# Mutating a minibinder against MJ0141

The target is the putative protein adenylyltransferase MJ0141, from Euryarchaeota: MEIIEIIKEFKKDISTILKDKLDRVILFGSYARGDYDEESDVDVLILVKEMPTLKEKQKIIKIASRYSLKYDILISPIIYKKTIKTSFIDEVENYGVEV

The starting design is a 78-residue minibinder: QISIFLFFFYFIQFLRREGLISRKAARALLRALELFEDDRLDELSDEEIEEVKDVFTAMRRVGRRRPRTFRELARAAQ

Backbone model:
């Protein structure tokens, strides 16, 4: 299964937790550039309109862990409020692959 | 309070970003976390147990103390 299809399924699962809080999910890093290797993490930015509760965050992280184990990958999720502007967030929004 | 799962997941992310553990060790830690939560740690393979032990040994060798707070670990993971 292609990484994009895996992350689309991941997005579906976390959207049931985040619901209207979820803004976008963006694949970035080596997987987005295509220069990944066997040691590379799958970097995923999860932009939200409102930060999840601790319980919601735990559920999201458990889903990421289960996908990582199931598909023999290592998902590295980062959850950020969409209103925060840093050079990192701008770069990911402009050059990442939206899922 | 930060759950044990959240704490260790972000700790694993930090170790990965710093290049301190392999992908294999990280996966063994993730599996150990899942099994711990279900009270099924006895299902870890000998290889998985050794991977987990190697991580803690490596941490002690560099004089590393446990991260003081989850917030510091979470910030480091970003």
């Amino acid at each position: 299964m292609e990484i994009i299809e895996i992350i689309k399924e991941f997005k579906k699962d976390i959207s049931t937790i985040l619901k209207d809080k979820l803004d976008r999910v963006i694949l970035f890093g080596s997987y987005a550039r295509g220069d990944y290797d066997e040691e590379s993490d799958v970097d995923v930015l999860i932009l939200v309109k409102e930060m999840p509760t601790l319980k919601e965050k735990q559920k999201i992280i458990k889903i990421a862990s289960r996908y990582s184990l199931k598909y023999d990958i290592l998902i590295s999720p980062i959850i950020y409020k969409k209103t925060i502007k840093t050079s990192f967030i701008d770069e990911v929004e402009n050059y990442g692959v939206e899922v | 309070q930060i759950s044990i799962f959240l704490f260790f997941f972000y700790f694993i992310q930090f170790l990965r970003r710093e290049g301190l553990i392999s992908r294999k060790a990280a996966r063994a830690l993730l599996r150990a976390l899942e099994l711990f939560e279900d009270d099924r740690l006895d299902e870890l393979s000998d290889e998985e147990i050794e991977e987990v032990k190697d991580v803690f040994t490596a941490m002690r060798r560099v004089g590393r103390r446990r991260p003081r707070t989850f917030r510091e670990l979470a910030r480091a993971a970003q």

The site on the target has three parts. A helical face runs from L54 to L69, mixing greasy I61 with polar Q58 and S65 and basic K57, K62 and R66. Next to it lies a strand carrying S76 and P77. Nearby loops supply the acids E38, E39, D41 and D72, along with hydrophobic I73 and L74. The binder covers this surface mainly with its first two helices.

Every structure and effect described here is a prediction, and no binding measurements are involved. Mutations always refer to the binder, and each variant is built on, and compared with, the best design so far.

## F5Y and E34V

Together, F5Y and E34V give a large predicted gain. The binder's F5, in the first helix, lies against the target's I61, K62 and S65. Tyrosine keeps the ring on I61 and K62 and adds a hydrogen bond to S65, which suits a patch that is partly greasy and partly polar. In the second helix, E34V trades a salt bridge with the target's R66 for hydrophobic contact with L69.

Either change could account for the gain, and both are carried forward.

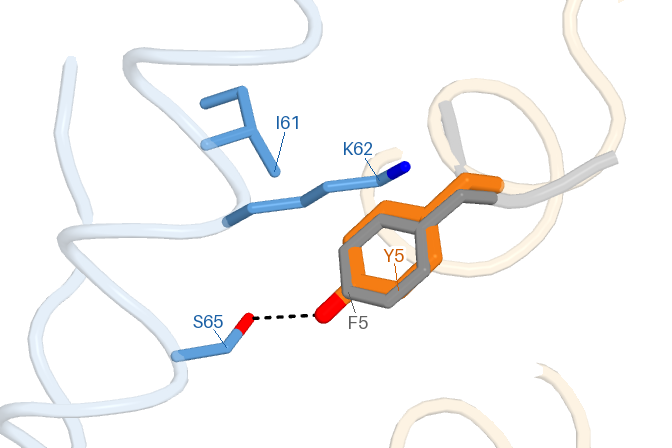
F5Y beside the target's I61, K62 and S65, with the old side chain in gray, the new one in orange and target residues in blue. Here and below, any dashes link polar atoms that lie close in one sampled model; some don't hold up in repeat predictions, and the text doesn't count them.

## R23K

With R23K, predicted binding is improved. The binder's R23, in the second helix, forms a salt bridge with the target's D72. Lysine gives that up, but keeps the hydrogen bonds to E39 and the D72 backbone, as well as the packing against E39 and L74. It also reaches the backbone of the target's E38 and rests against I73.

The compact amine may fit among these loop carbonyls better than arginine's broad, flat tip. K23 joins the best design so far.

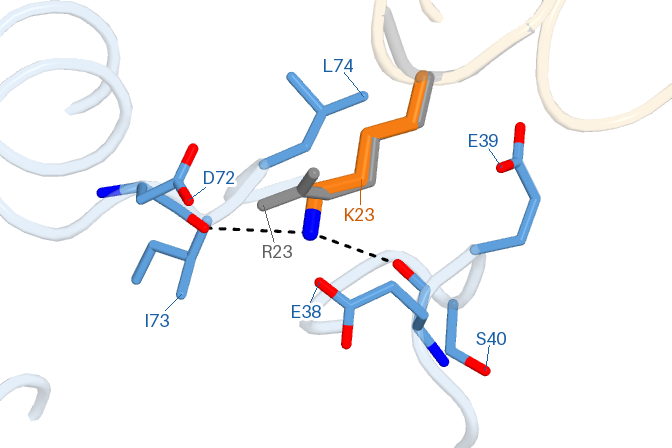
R23K with the target's E38, E39, S40, D72, I73 and L74.

## L30I and A77L

The combination of L30I and A77L is predicted to be very harmful. Locally, isoleucine looks reasonable: the binder's L30, in the second helix, only grazes the target, whereas I30 settles against S65 and L69. In the fourth helix, A77 brushes the target's L54, and the larger leucine finds no lasting contact.

Elsewhere, the binder's Y5 loses its hydrogen bond to S65, and its S3 and L6 lose packing near the start of the target helix. That suggests a shift in how the binder sits, though this variant cannot show which mutation causes it. Neither is kept.

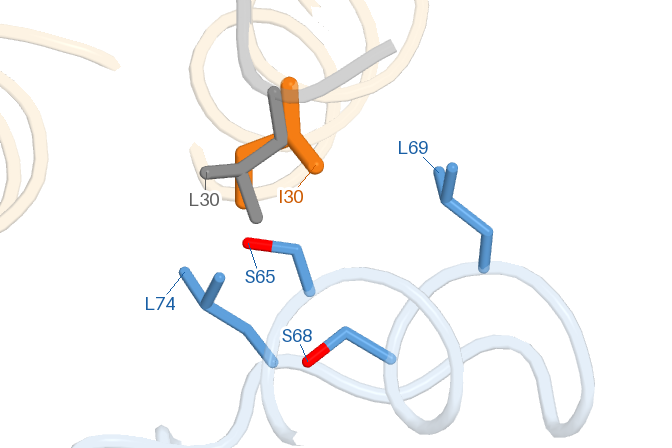
L30I with the target's S65, S68, L69 and L74.

## Y10L and L73I

Predicted binding is essentially unchanged by Y10L and L73I. The binder's Y10, in the first helix, is by now only skimming the target's K57, and leucine loses that touch. Binder position 73, in the fourth helix, has no stable contact with either side chain. These conservative swaps at the margins appear to be tolerated, and the best design so far stays as it is.

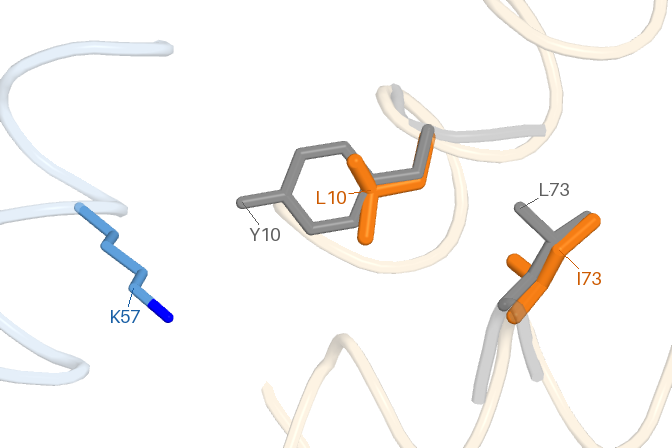
Y10L and L73I, shown with the target's K57.

## S3D, A25E and E37D

S3D, A25E and E37D add up to a predicted loss. In the binder's opening loop, aspartate does what S3 does, lying against the target's L54 and Q58 and hydrogen bonding to Q58. Position 25, in the second helix, makes no consistent contact before or after.

Farther along that helix, the binder's E37 both packs against the target's K62 and forms a salt bridge with it. The shorter aspartate keeps only the salt bridge. Reduced reach may matter, as may the added negative charge, but the contacts do not settle it. All three mutations are dropped.

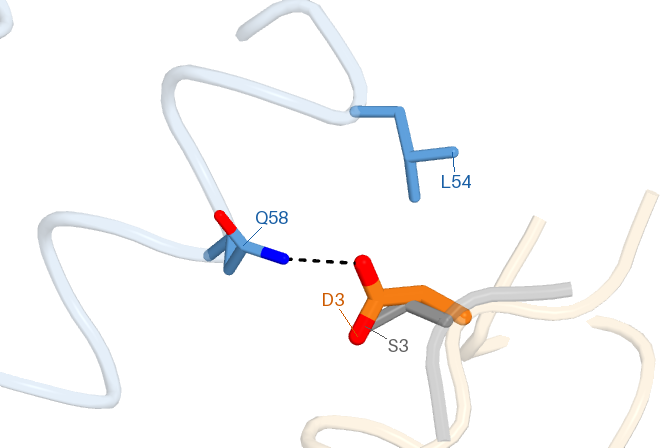
S3D with the target's L54 and Q58.

## R17D and E37K

Predicted binding is sharply reduced by R17D and E37K. The binder's R17, in the first helix, lightly touches the target's S76 and I78, while aspartate there puts a negative charge near the target's D41. E37K removes the salt bridge to K62 and leaves one lysine barely meeting another.

Both reversals bring like charges together, so repulsion is a plausible cause, although their shares cannot be separated. The variant is set aside.

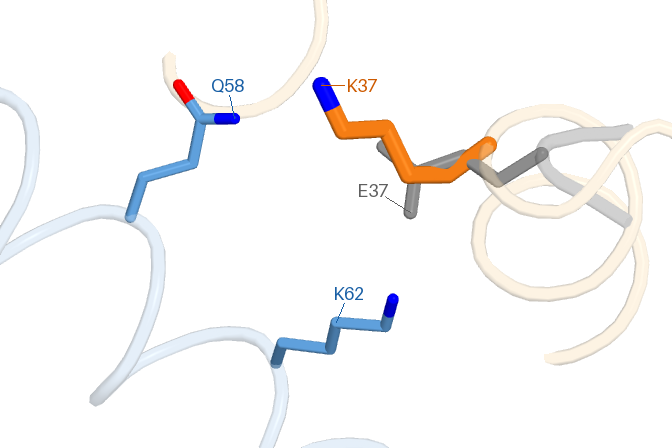
E37K with the target's Q58 and K62.

## Q13W, A26M and Q78Y

A large predicted loss follows from Q13W, A26M and Q78Y. The binder's Q13, in the first helix, hydrogen bonds to the target's S76 and the backbone of P77. Tryptophan replaces those bonds with broad packing across D41, L74, I75 and S76. In the second helix, M26 leans on the target's L74 more firmly than alanine does, while position 78 at the binder's tail remains marginal.

Meanwhile, the binder's R16 and K23 both lose packing against the target loops. The added bulk may crowd these neighbours while leaving the strand's polar groups without a partner. None of these mutations is retained.

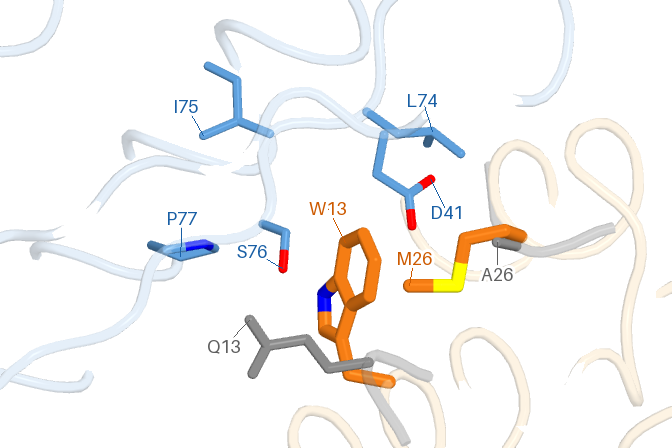
Q13W and A26M with the target's D41, L74, I75, S76 and P77.

## L30I, V34L and F56L

L30I, V34L and F56L are jointly predicted to be helpful. The binder's I30 again turns glancing contacts into steady packing on the target's S65 and L69. One turn away, V34 rests on L69, whereas leucine spreads lightly over K62, S65, R66 and L69. Position 56, in the third helix, stays off the interface, so any effect there is probably indirect.

No single mutation can claim the gain, but all three enter the best design so far. Since I30 can belong to an improved design, A77L becomes the likelier culprit in their earlier pairing.

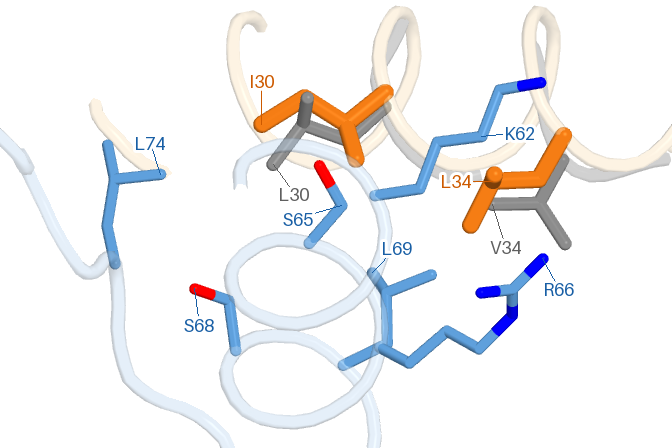
L30I and V34L with the target's K62, S65, R66, S68, L69 and L74.

## I2P and S3D

I2P with S3D is predicted to be harmless, but no more than that. Proline removes a faint contact between the binder's I2 and the target's L54. D3 preserves serine's hydrogen bond to Q58 and its contact with L54, and adds packing against Q58. The opening loop seems to accommodate both changes, and neither is adopted.

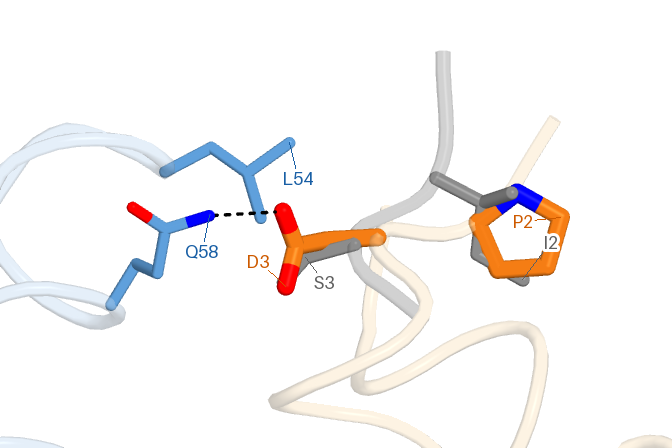
S3D and I2P with the target's L54 and Q58.

## L34V and A76D

L34V and A76D bring a steep predicted loss. Going back to valine shrinks the light footprint of binder position 34 to the target's S65 and L69. In the fourth helix, the binder's A76 just reaches the target's K57, but aspartate forms no salt bridge with it and makes no steady contact.

Such small contact changes explain little. Valine served in earlier best designs, so suspicion leans toward A76D, perhaps because aspartate is a poor helix former. The variant is discarded.

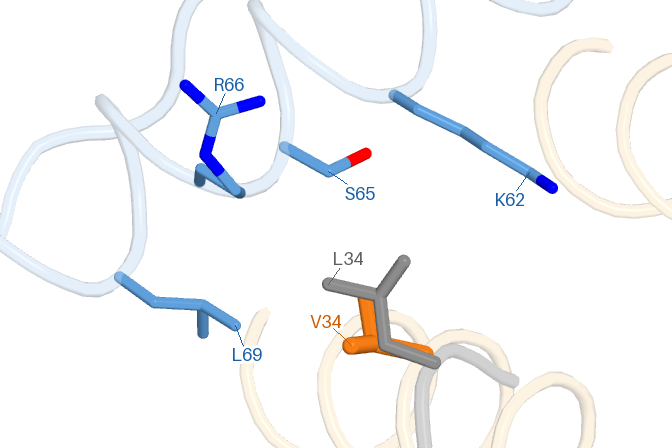
L34V with the target's K62, S65, R66 and L69.

## L34V, E37D and A76D

Predicted binding is again strongly reduced when L34V and A76D come with E37D. This time the binder's V34 sits against the target's L69, D37 holds the salt bridge to K62, and the binder's D38 picks up another with the target's R66. D76 still has no partner.

The interface looks respectable, so the contacts do not account for the result. The mutations shared with the previous variant are the natural suspects, and nothing is carried forward.

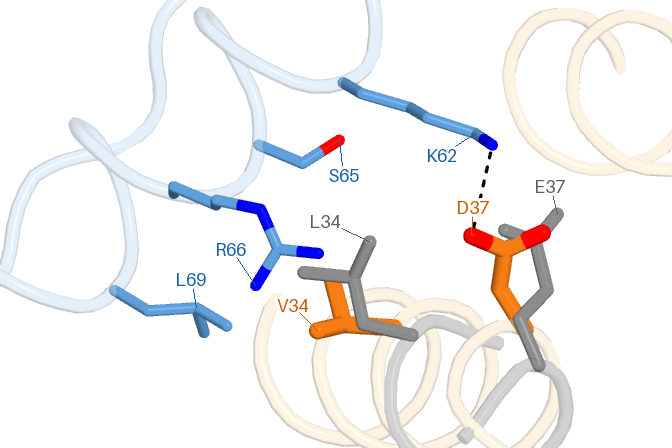
L34V and E37D with the target's K62, S65, R66 and L69.

## A32Y and R66F

A32Y and R66F are predicted to be harmful. Neither binder position, 32 in the second helix or 66 in a loop, engages the target before or after, and the binder's L34 actually packs more firmly on the target's K62 and S65. The interface offers no explanation, though the new aromatic rings might disturb the binder's own fold. Both are left behind.

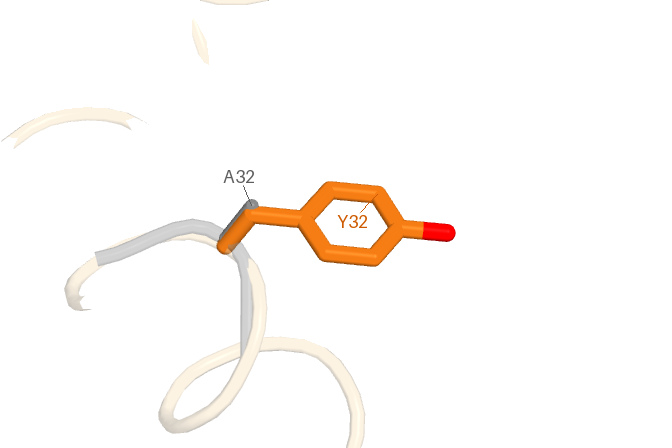
A32Y, with no target residue close enough to be drawn.

## E37L, A76G and Q78E

The predicted loss from E37L, A76G and Q78E is large. Leucine at binder position 37 cannot pair with the target's K62, and it finds no packing to compensate. At the binder's far end, G76 and E78 lose light contacts around the target's L54 and K57, and glycine may also loosen the fourth helix. The binder's I30 slips off L69 as well. With several plausible causes at once, the blame cannot be assigned, and the variant is not kept.

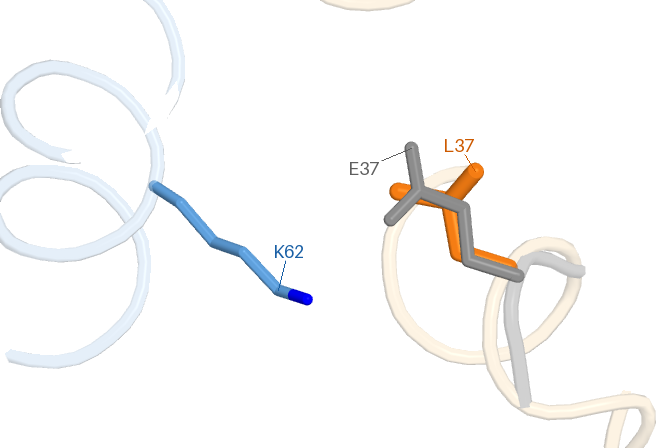
E37L with the target's K62.

## S3D

On its own, S3D leaves predicted binding about the same. Aspartate again keeps the hydrogen bond to the target's Q58 and lies against L54 and Q58. The binder's L6 gains contact with L54, while its Y5 loses contact with Q58.

Either small polar residue seems able to serve here, which points to A25E or E37D as the source of the earlier three-way loss. Serine stays.

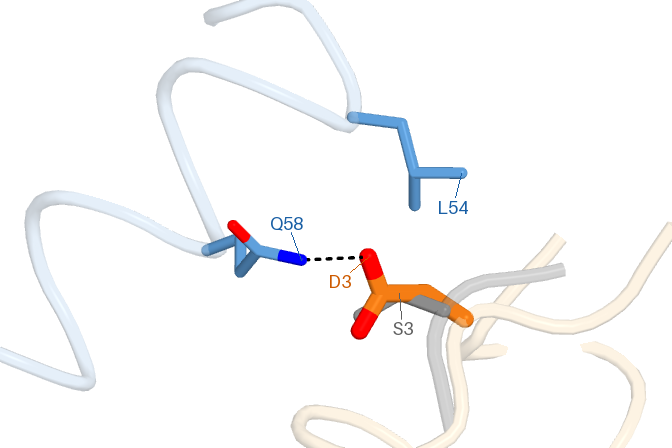
S3D beside the target's L54 and Q58.

## S3T, Y10D and Q78E

With S3T, Y10D and Q78E, predicted binding is greatly reduced. Threonine has a hydroxyl like serine, yet the binder's T3 loses both the hydrogen bond to the target's Q58 and the contact with L54, possibly because its branched shape sits differently. D10 and E78 start from positions near the target's K57, but neither acid pairs with it.

Leucine was tolerated at position 10, so any harm from D10 probably reflects its charge or weak helix preference more than the missing ring. The three mutations are rejected together.

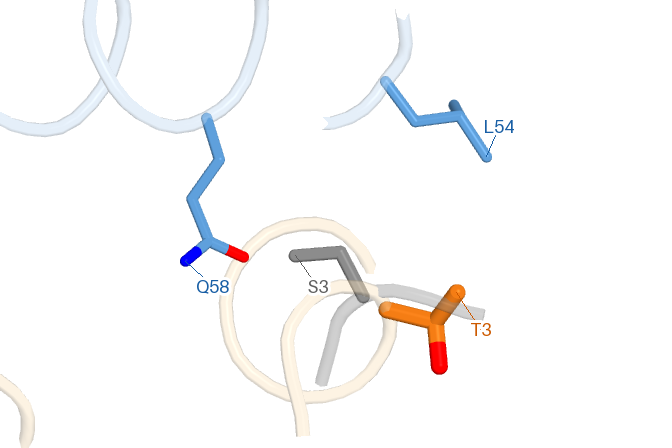
S3T with the target's L54 and Q58.

## R27L

R27L leaves predicted binding roughly unchanged. The binder's R27, in the second helix, hydrogen bonds to the backbone of the target's S68 and I73, forms a salt bridge with D72 and packs against L69 and D72. Leucine gives up all of those polar interactions and simply rests on S68 and L69.

Exposed polar contacts compete with water, so hydrophobic packing may be worth about as much here. A well-connected residue is not necessarily indispensable. With no gain from the swap, arginine remains.

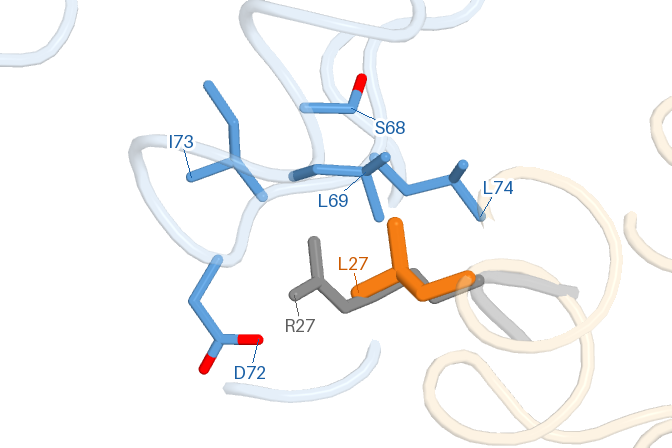
R27L with the target's S68, L69, D72, I73 and L74.

## The final design

The best design overall has this sequence: QISIYLFFFYFIQFLRREGLISKKAARALIRALLLFEDDRLDELSDEEIEEVKDVLTAMRRVGRRRPRTFRELARAAQ

It differs from the start by F5Y, R23K, L30I, E34L and F56L. Its predicted binding is greatly improved, and its interface is modelled with confidence.

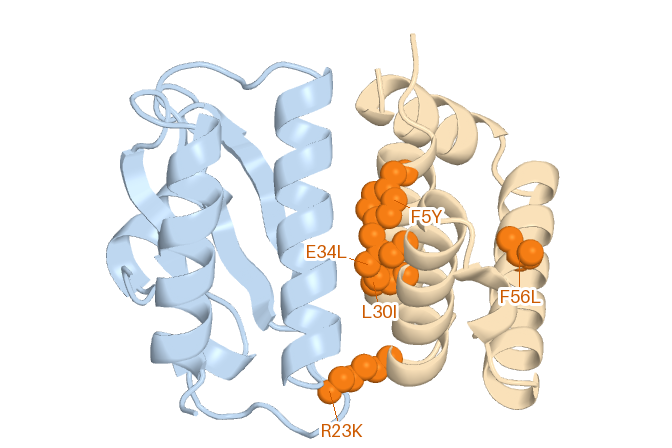
The whole final complex, with the target in pale blue, the binder in pale orange and the side chains that differ from the start as orange spheres.

## What this target wants

Along the target helix, the predictions favor hydrophobic packing with well-placed polar partners. The binder's Y5, L6 and F9 gather around the target's I61, with the tyrosine hydroxyl reaching S65. Serine or aspartate at binder position 3 serves the target's Q58. Near the target's S65 and L69, the favored binder pair is I30 and L34, while E37 supplies an acid for K62.

At the target's strand and acidic loops, the predictions favor hydrogen bonding and positive charge. The binder's Q13 meets S76 and P77, its R16 pairs with E39 and D41, and its K23 fits the loop backbone. Lysine over arginine at 23 is the one gain traced to a single mutation. Binder position 27 accepts either arginine or leucine.

The warnings are less certain, because they come from combined mutations. The predictions argue against placing like charges opposite the target's D41 or K62, adding bulk at binder positions 13 and 26, and replacing the binder's E37. They also favor leaving the binder's A76, A77 and Q78 alone and avoiding new aromatic residues away from the interface, since even positions that scarcely meet the target may influence predicted binding.